Researcher: The target is a CoA-binding protein from the unclassified Bacteroidota/Chlorobiota group.

Target sequence: MNEVEIMRNTKSFAIIGASAKEDSYGFKLVKSLTDVGYKVFPINPKYPDIYGLTTYNSTEDLPELPENIVLAMSAVNNLKVLNSLQKFKSSNIWLPPECWNDELVNKAVEMNLNILKDLCPIGTYLKLNFELKKENN

Starting binder sequence: QISIEELVRAIIESLEEMGFEVREGVVERSVYAVLAAFPNSPPDKDFFRRIYRALQRRLLEEL

Predicted complex (target, then binder):
């Protein structure tokens, strides 16, 4: 299933590396996905709340299995949490631009995770909407 | 065929839907900057697919 079909059909995103800093990528992910109607679970132990949403310390604290997990930190920091994702084999694991390196990708593949390399949900939503407008011409 | 104006408008609408404050000049500049990097990419049905990731990265930097 390609990323546009995922955005069309999916309902939920957990954001590892979410942030309350409004200029950060992690905040933009939480805000944009929430504003267009996805259920968003921000994950960052530093914040109790981001954009009015309950924020979780880790994936272990989530109230349900998210359909998507975005690794929105540096590749080094994403690598530190990758083992905690072993049980999320049915989830799509988004590795946005500048958030991955070959070591992270190779390990995620060895773990049989379903990765979306070098893709961001914000940009994928743009692509979905553009394809929908093209269909309606 | 997709016009550049249609592409810019579609991007603005999507960004506003996602809660971004959008200046048309920023979006238009980003589109033309990407077009300059892909000089053999006419705005046809496969255009957005060919430039998608570069455009995505550039727009997020401007927001």

Modeller: All structures and binding effects here are computed estimates, untested by experiment.

Researcher: Is E17L+R53Q+R57T in the binder predicted to help it engage the target?

Modeller: No, it is detrimental. Glu17, in binder helix 1, hydrogen-bonds to target Tyr125 and Asn129, which leucine's side chain cannot do. The helix 3 arginines only graze the target. That suggests a cost at position 17, but the candidate's placement is uncertain.

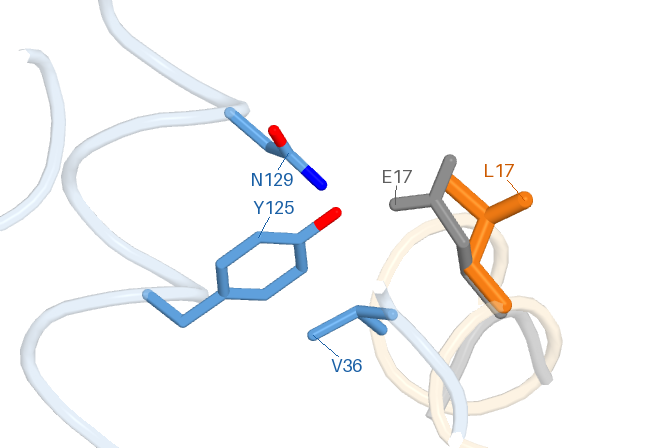
E17L near target Tyr125 and Asn129, with the old side chain gray, the new one orange and target residues blue. Only one of the repeated predictions is pictured each time, with dashes for its possible hydrogen bonds; only those that persist from model to model count as bonds in the text.

Researcher: Is E17R+R57Y+L60R a stronger predicted binder than the running best?

Modeller: No, weaker, with no reliable pose. Arg17 reverses the charge of a hydrogen-bonding residue, and binder Arg60 puts charge where leucine lay against target Tyr25 and Ile122. Either could hurt.

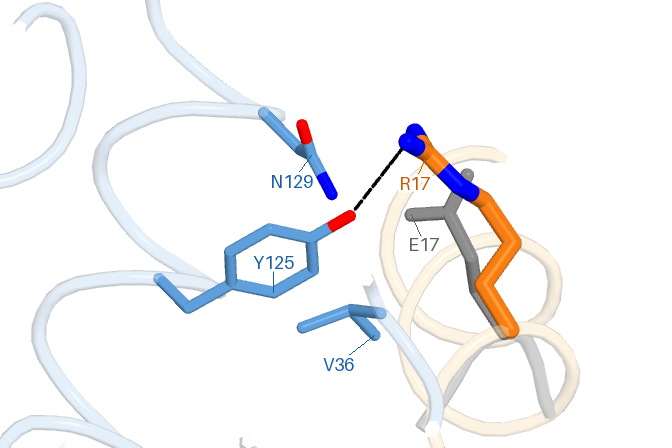
E17R near target Val36, Tyr125 and Asn129.

Researcher: What's the predicted binding outcome of R53K?

Modeller: No meaningful shift. Binder Arg53 brushes target Asp118 and Leu119, and lysine keeps the charge and still brushes Asp118.

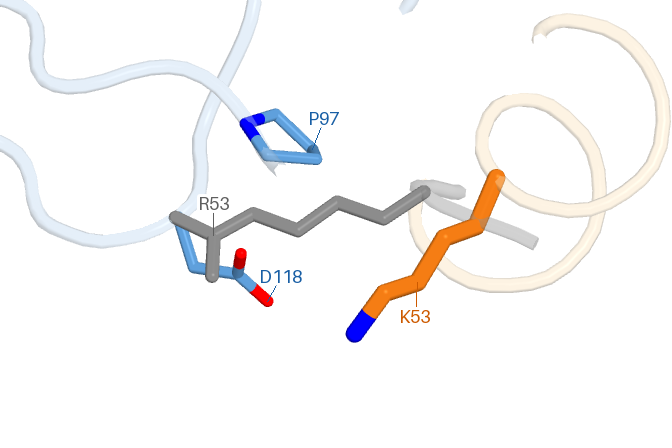
R53K near target Pro97 and Asp118, with the old binder laid onto the new pose.

Researcher: After Y52F+R53Q+R57H, does predicted binding go down?

Modeller: No, it stays about level. In helix 3, binder Tyr52 lay against target Gly123 and Lys127, whereas Phe52 meets Leu126, Lys127 and Phe130. Binder His57 rests on target Pro97 and hydrogen-bonds to Asp118, which Gln53 only skims. The new contacts bring no net gain.

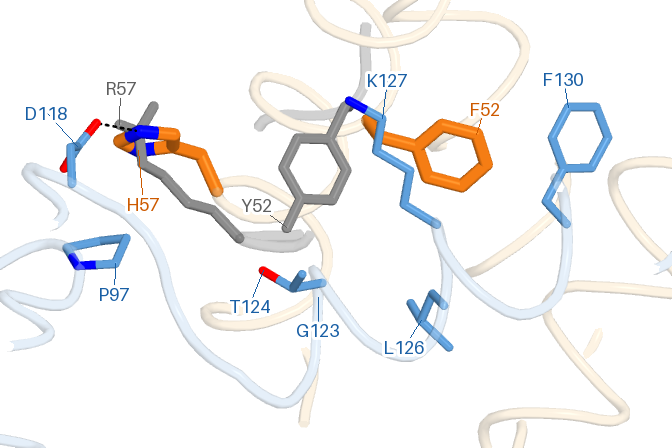
Y52F and R57H with target Pro97, Asp118, Leu126, Lys127 and Phe130.

Researcher: In the model, does A10F+Q56L tighten or loosen the complex?

Modeller: It loosens it, and the pose is uncertain. Phenylalanine may be too bulky where binder Ala10 just reaches target Phe130 and Lys133. Binder Leu56 also removes an amide beside target Gly123, so the cause is unresolved.

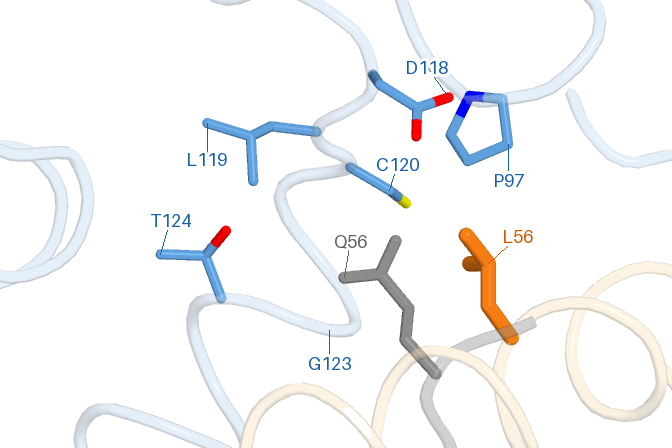
Q56L near target Cys120 and Gly123, laid onto the earlier design's pose.

Researcher: Can I2F+L15N be regarded as beneficial in the model?

Modeller: No, it is detrimental, with no dependable placement. Binder Ile2, in a loop, touches target Phe130, and Leu15, in helix 1, touches target Leu126. Enlarging the first or making the second polar could disturb this hydrophobic fit.

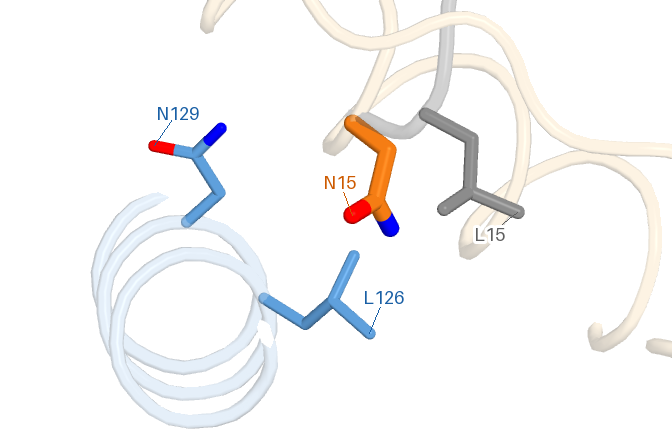
L15N near target Leu126 and Asn129, laid onto the earlier design's pose.

Researcher: Is L15T+R57K expected to bind more strongly than the running best?

Modeller: No, more weakly, and its pose is unreliable. Lysine is a mild substitution where binder Arg57 hardly reaches target Pro97. I suspect Thr15, which is shorter and more polar than the leucine facing target Leu126.

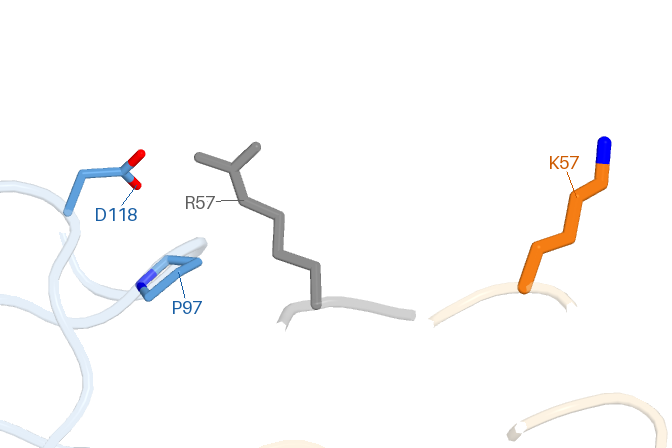
R57K near target Pro97 and Asp118, laid onto the earlier design's pose.

Researcher: What does R53P do to predicted binding?

Modeller: There is no meaningful shift, though the uncertain pose leaves doubt. Binder Arg53 has little contact to lose, but proline usually disrupts helices, and the contacts cannot explain its apparent tolerance.

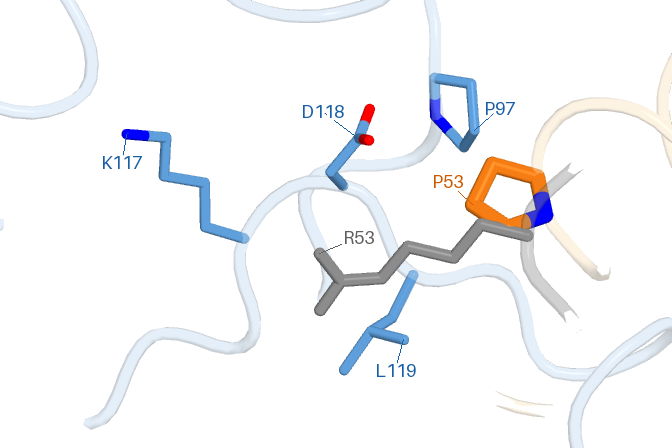
R53P near target Asp118 and Leu119.

Researcher: Does A10V+Y52F lower predicted binding?

Modeller: No, it raises it, and this becomes the running best. Binder Val10 fits against target Asn129, Phe130 and Lys133, where alanine made little contact. Phe52 again meets target Leu126, Lys127 and Phe130. Fuller nonpolar contact plausibly outweighs the lost salt bridge between binder Glu13 and target Lys133, though neither change is isolated.

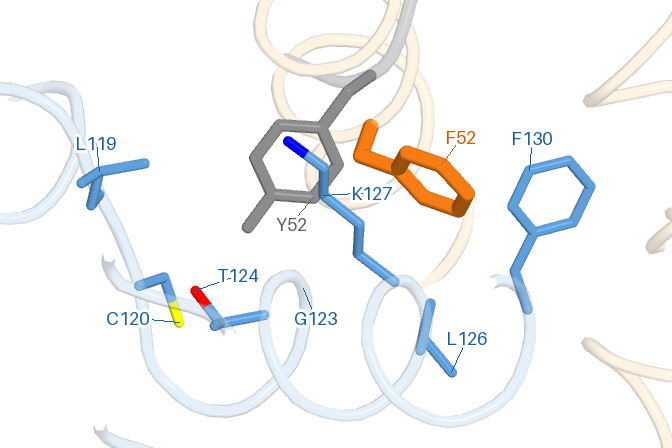
Y52F with target Gly123, Leu126, Lys127 and Phe130.

Researcher: Does M18L+F20Y tighten or loosen the modelled complex?

Modeller: It loosens it. Met18, in binder helix 1, reaches target Ser32, Val36, Ile122, Tyr125 and Leu126. The shorter, branched leucine loses Ile122 and Leu126. In the adjoining loop, Tyr20 keeps phenylalanine's contact with target Lys28 and hydrogen-bonds to Ser32, apparently without compensating.

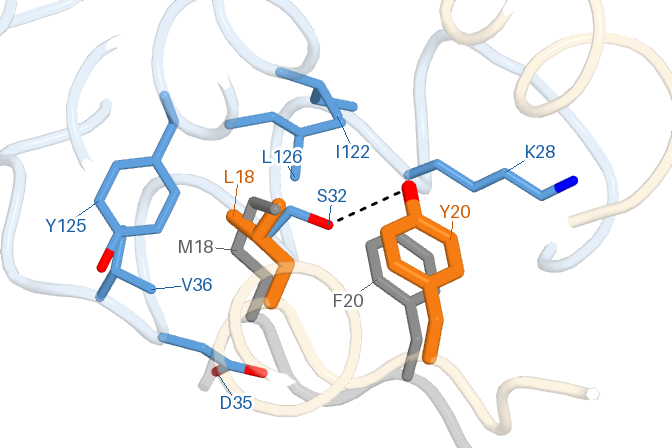
M18L and F20Y with target Lys28, Ser32, Ile122 and Leu126.

Researcher: Is M18L+F20Y+F48R predicted to be beneficial?

Modeller: No, it is strongly detrimental, with no trustworthy pose. On top of the previous pair, it replaces the helix 3 ring touching target Phe130 with a charged chain. Weakening both hydrophobic contacts together may be too much.

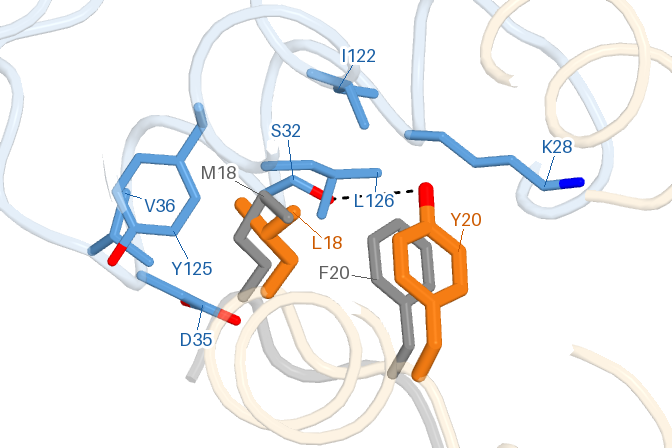
M18L and F20Y near target Ser32, Ile122 and Tyr125.

Researcher: Does M18L+F48R+Q56G bind more strongly than the running best in the model?

Modeller: No, far more weakly, and its placement is doubtful. Besides replacing binder Met18 and Phe48, it removes the Gln56 side chain, now against target Cys120. Glycine may also destabilize helix 3.

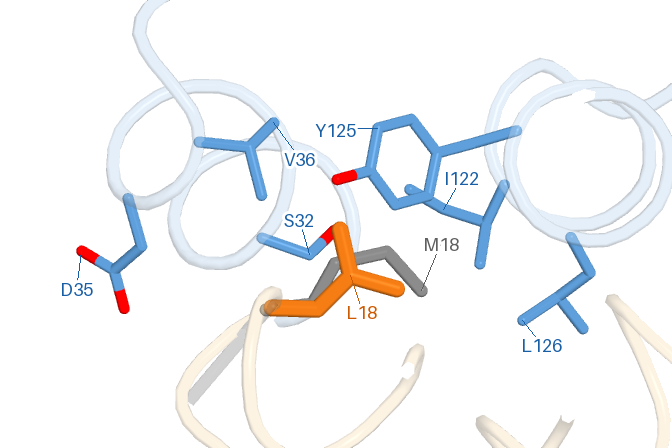
M18L near target Val36, Ile122 and Tyr125.

Researcher: What's the computed outcome of F20Y+F48R+R53Q?

Modeller: A large improvement, making it the running best. Binder Arg53 had come to form a salt bridge with target Asp118. Gln53 instead lies against Leu119 and Cys120, hydrogen-bonding to the Cys120 backbone and Thr124. Binder Tyr20 touches target Lys31 and hydrogen-bonds to Ser32, while Arg48 only skims Lys127 and Phe130. The binder's Glu13 bridge also returns. The new hydrogen bonds may explain the gain, but Gln53 appeared in earlier candidates without one, so context seems to matter.

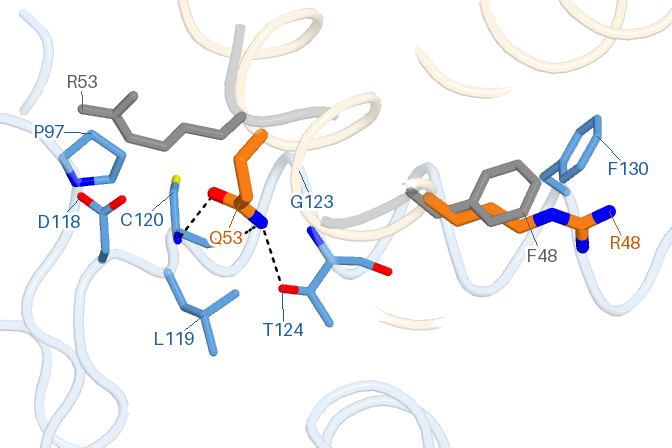
R53Q and F48R with target Leu119, Cys120, Thr124 and Phe130.

Researcher: After M18R+G19W+Q53M, does predicted binding fall?

Modeller: Yes, sharply, leaving no reliable pose. Arg18 brings charge to a largely hydrophobic site, and Met53 cannot replace glutamine's hydrogen bonds. Tryptophan may strain the binder loop where Gly19's backbone bonds to target Lys31.

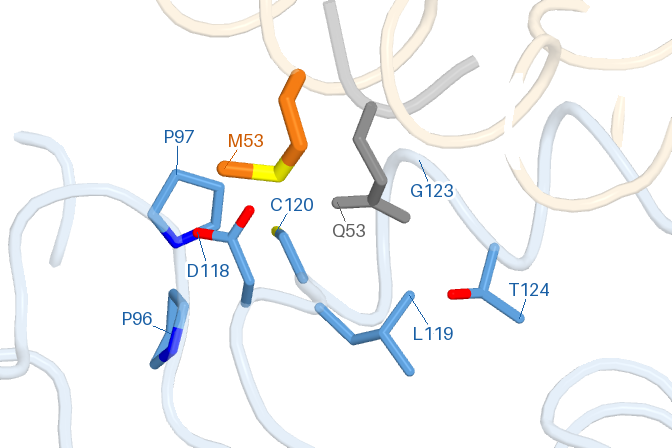
Q53M near target Cys120 and Thr124, laid onto the earlier design's pose.

Researcher: In the model, does M18H+G19Y+R48M tighten the complex?

Modeller: It loosens it greatly, with an uncertain pose. Binder Arg48 has little contact to lose, so I suspect the polar ring replacing Met18 or the bulk replacing the flexible Gly19.

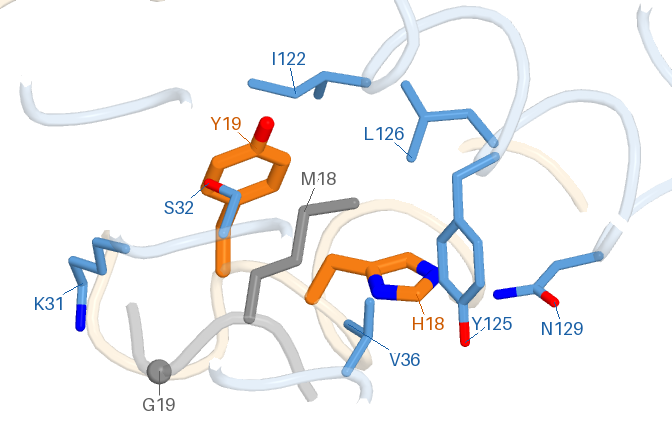
M18H and G19Y near target Lys31, Val36 and Ile122, laid onto the earlier design's pose.

Researcher: Is M18L alone predicted to be beneficial?

Modeller: No, it is strongly detrimental. Binder Leu18 keeps target Ser32, Val36 and Tyr125 but loses Ile122 and the backbone hydrogen bond to Lys31. Binder Glu17 and Tyr20 lose contacts too. This site appears to need methionine's flexible reach as well as its hydrophobicity.

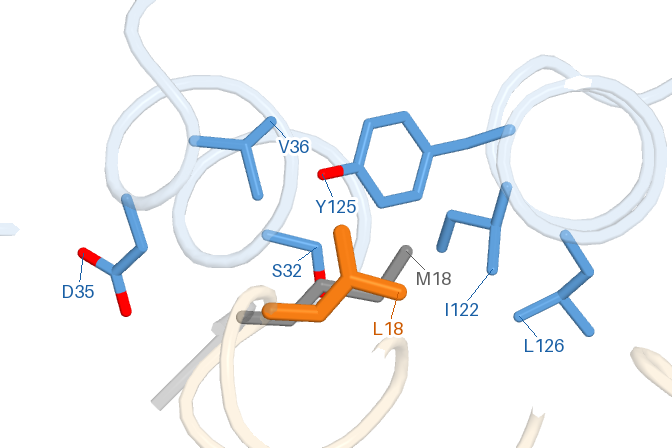
M18L with target Ser32, Val36, Ile122 and Tyr125.

Researcher: Is K45D a stronger predicted binder than the running best?

Modeller: Yes, stronger, and it is carried forward. Lys45, in binder helix 3, grazed the likewise positive target Lys127. Aspartate forms a salt bridge with it, which seems to outweigh sitting near the negative target Glu3 and Glu131.

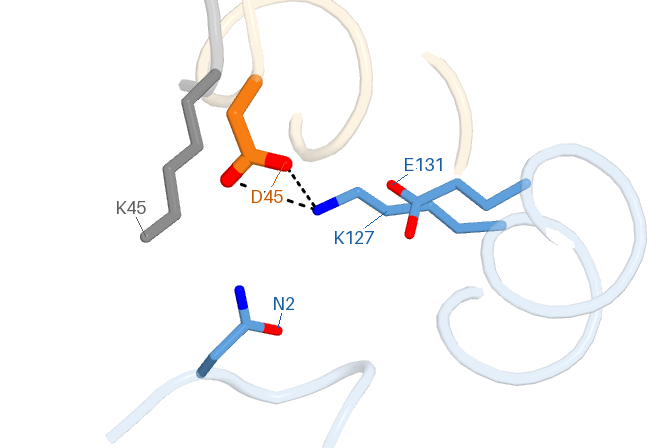
K45D with target Lys127 and Glu131.

Researcher: What's the predicted outcome of R48Y+R49K+Q53I?

Modeller: A reduction. Binder Arg48 now forms a salt bridge with target Glu131, and tyrosine loses it while keeping Phe130. Lys49 keeps target Leu119 but loses Glu3. Ile53 also keeps Leu119 but gives up the hydrogen bonds to Cys120 and Thr124. Those polar losses probably contribute.

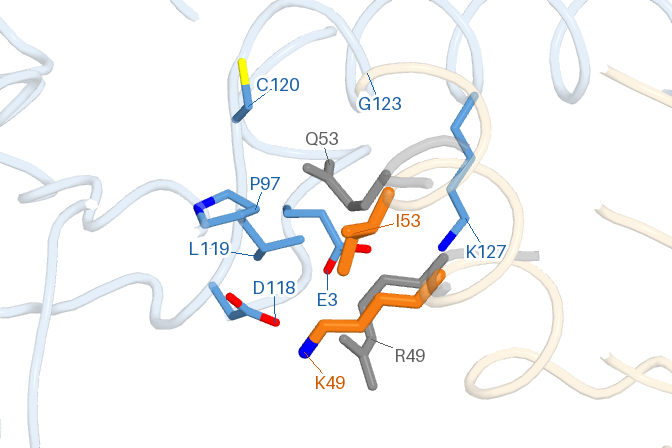
Q53I and R49K with target Glu3, Leu119 and Cys120.

Researcher: Which design is best overall?

Modeller: The one carrying A10V+F20Y+K45D+F48R+Y52F+R53Q, predicted to bind far better than the start, with a confidently modelled interface.

Final binder sequence: QISIEELVRVIIESLEEMGYEVREGVVERSVYAVLAAFPNSPPDDDFRRRIFQALQRRLLEEL

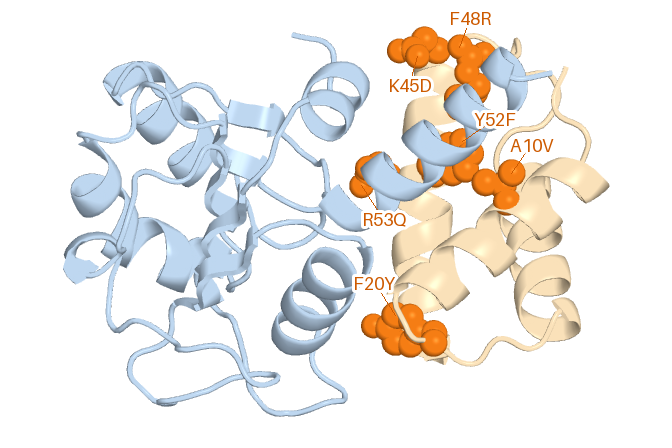
The final complex, with the target pale blue, the binder pale orange and side chains that differ from the start as orange spheres.

Researcher: What does this target want from a binder?

Modeller: The predictions favor hydrophobic contact along the target helix from Ile122 to Phe130. Binder Met18 has the clearest support, reaching target Val36, Ile122 and Tyr125. Ile2, Leu7, Val10 and Phe52 gather around target Phe130, while Leu60 covers target Tyr25 and Ile122.

They also favor matched polar partners: binder Glu17 with target Tyr125, Tyr20 with Ser32, Gln53 with Cys120 and Thr124, Asp45 with Lys127, and Arg48 with Glu131. Of these, only Asp45's benefit is isolated.

The predictions argue against replacing binder Met18, even with leucine. More tentatively, since these changes came in combinations, they disfavor bulky rings at binder positions 10 and 19, polar residues at 15, charge at 60, and losing the hydrogen bonds at 17 and 53.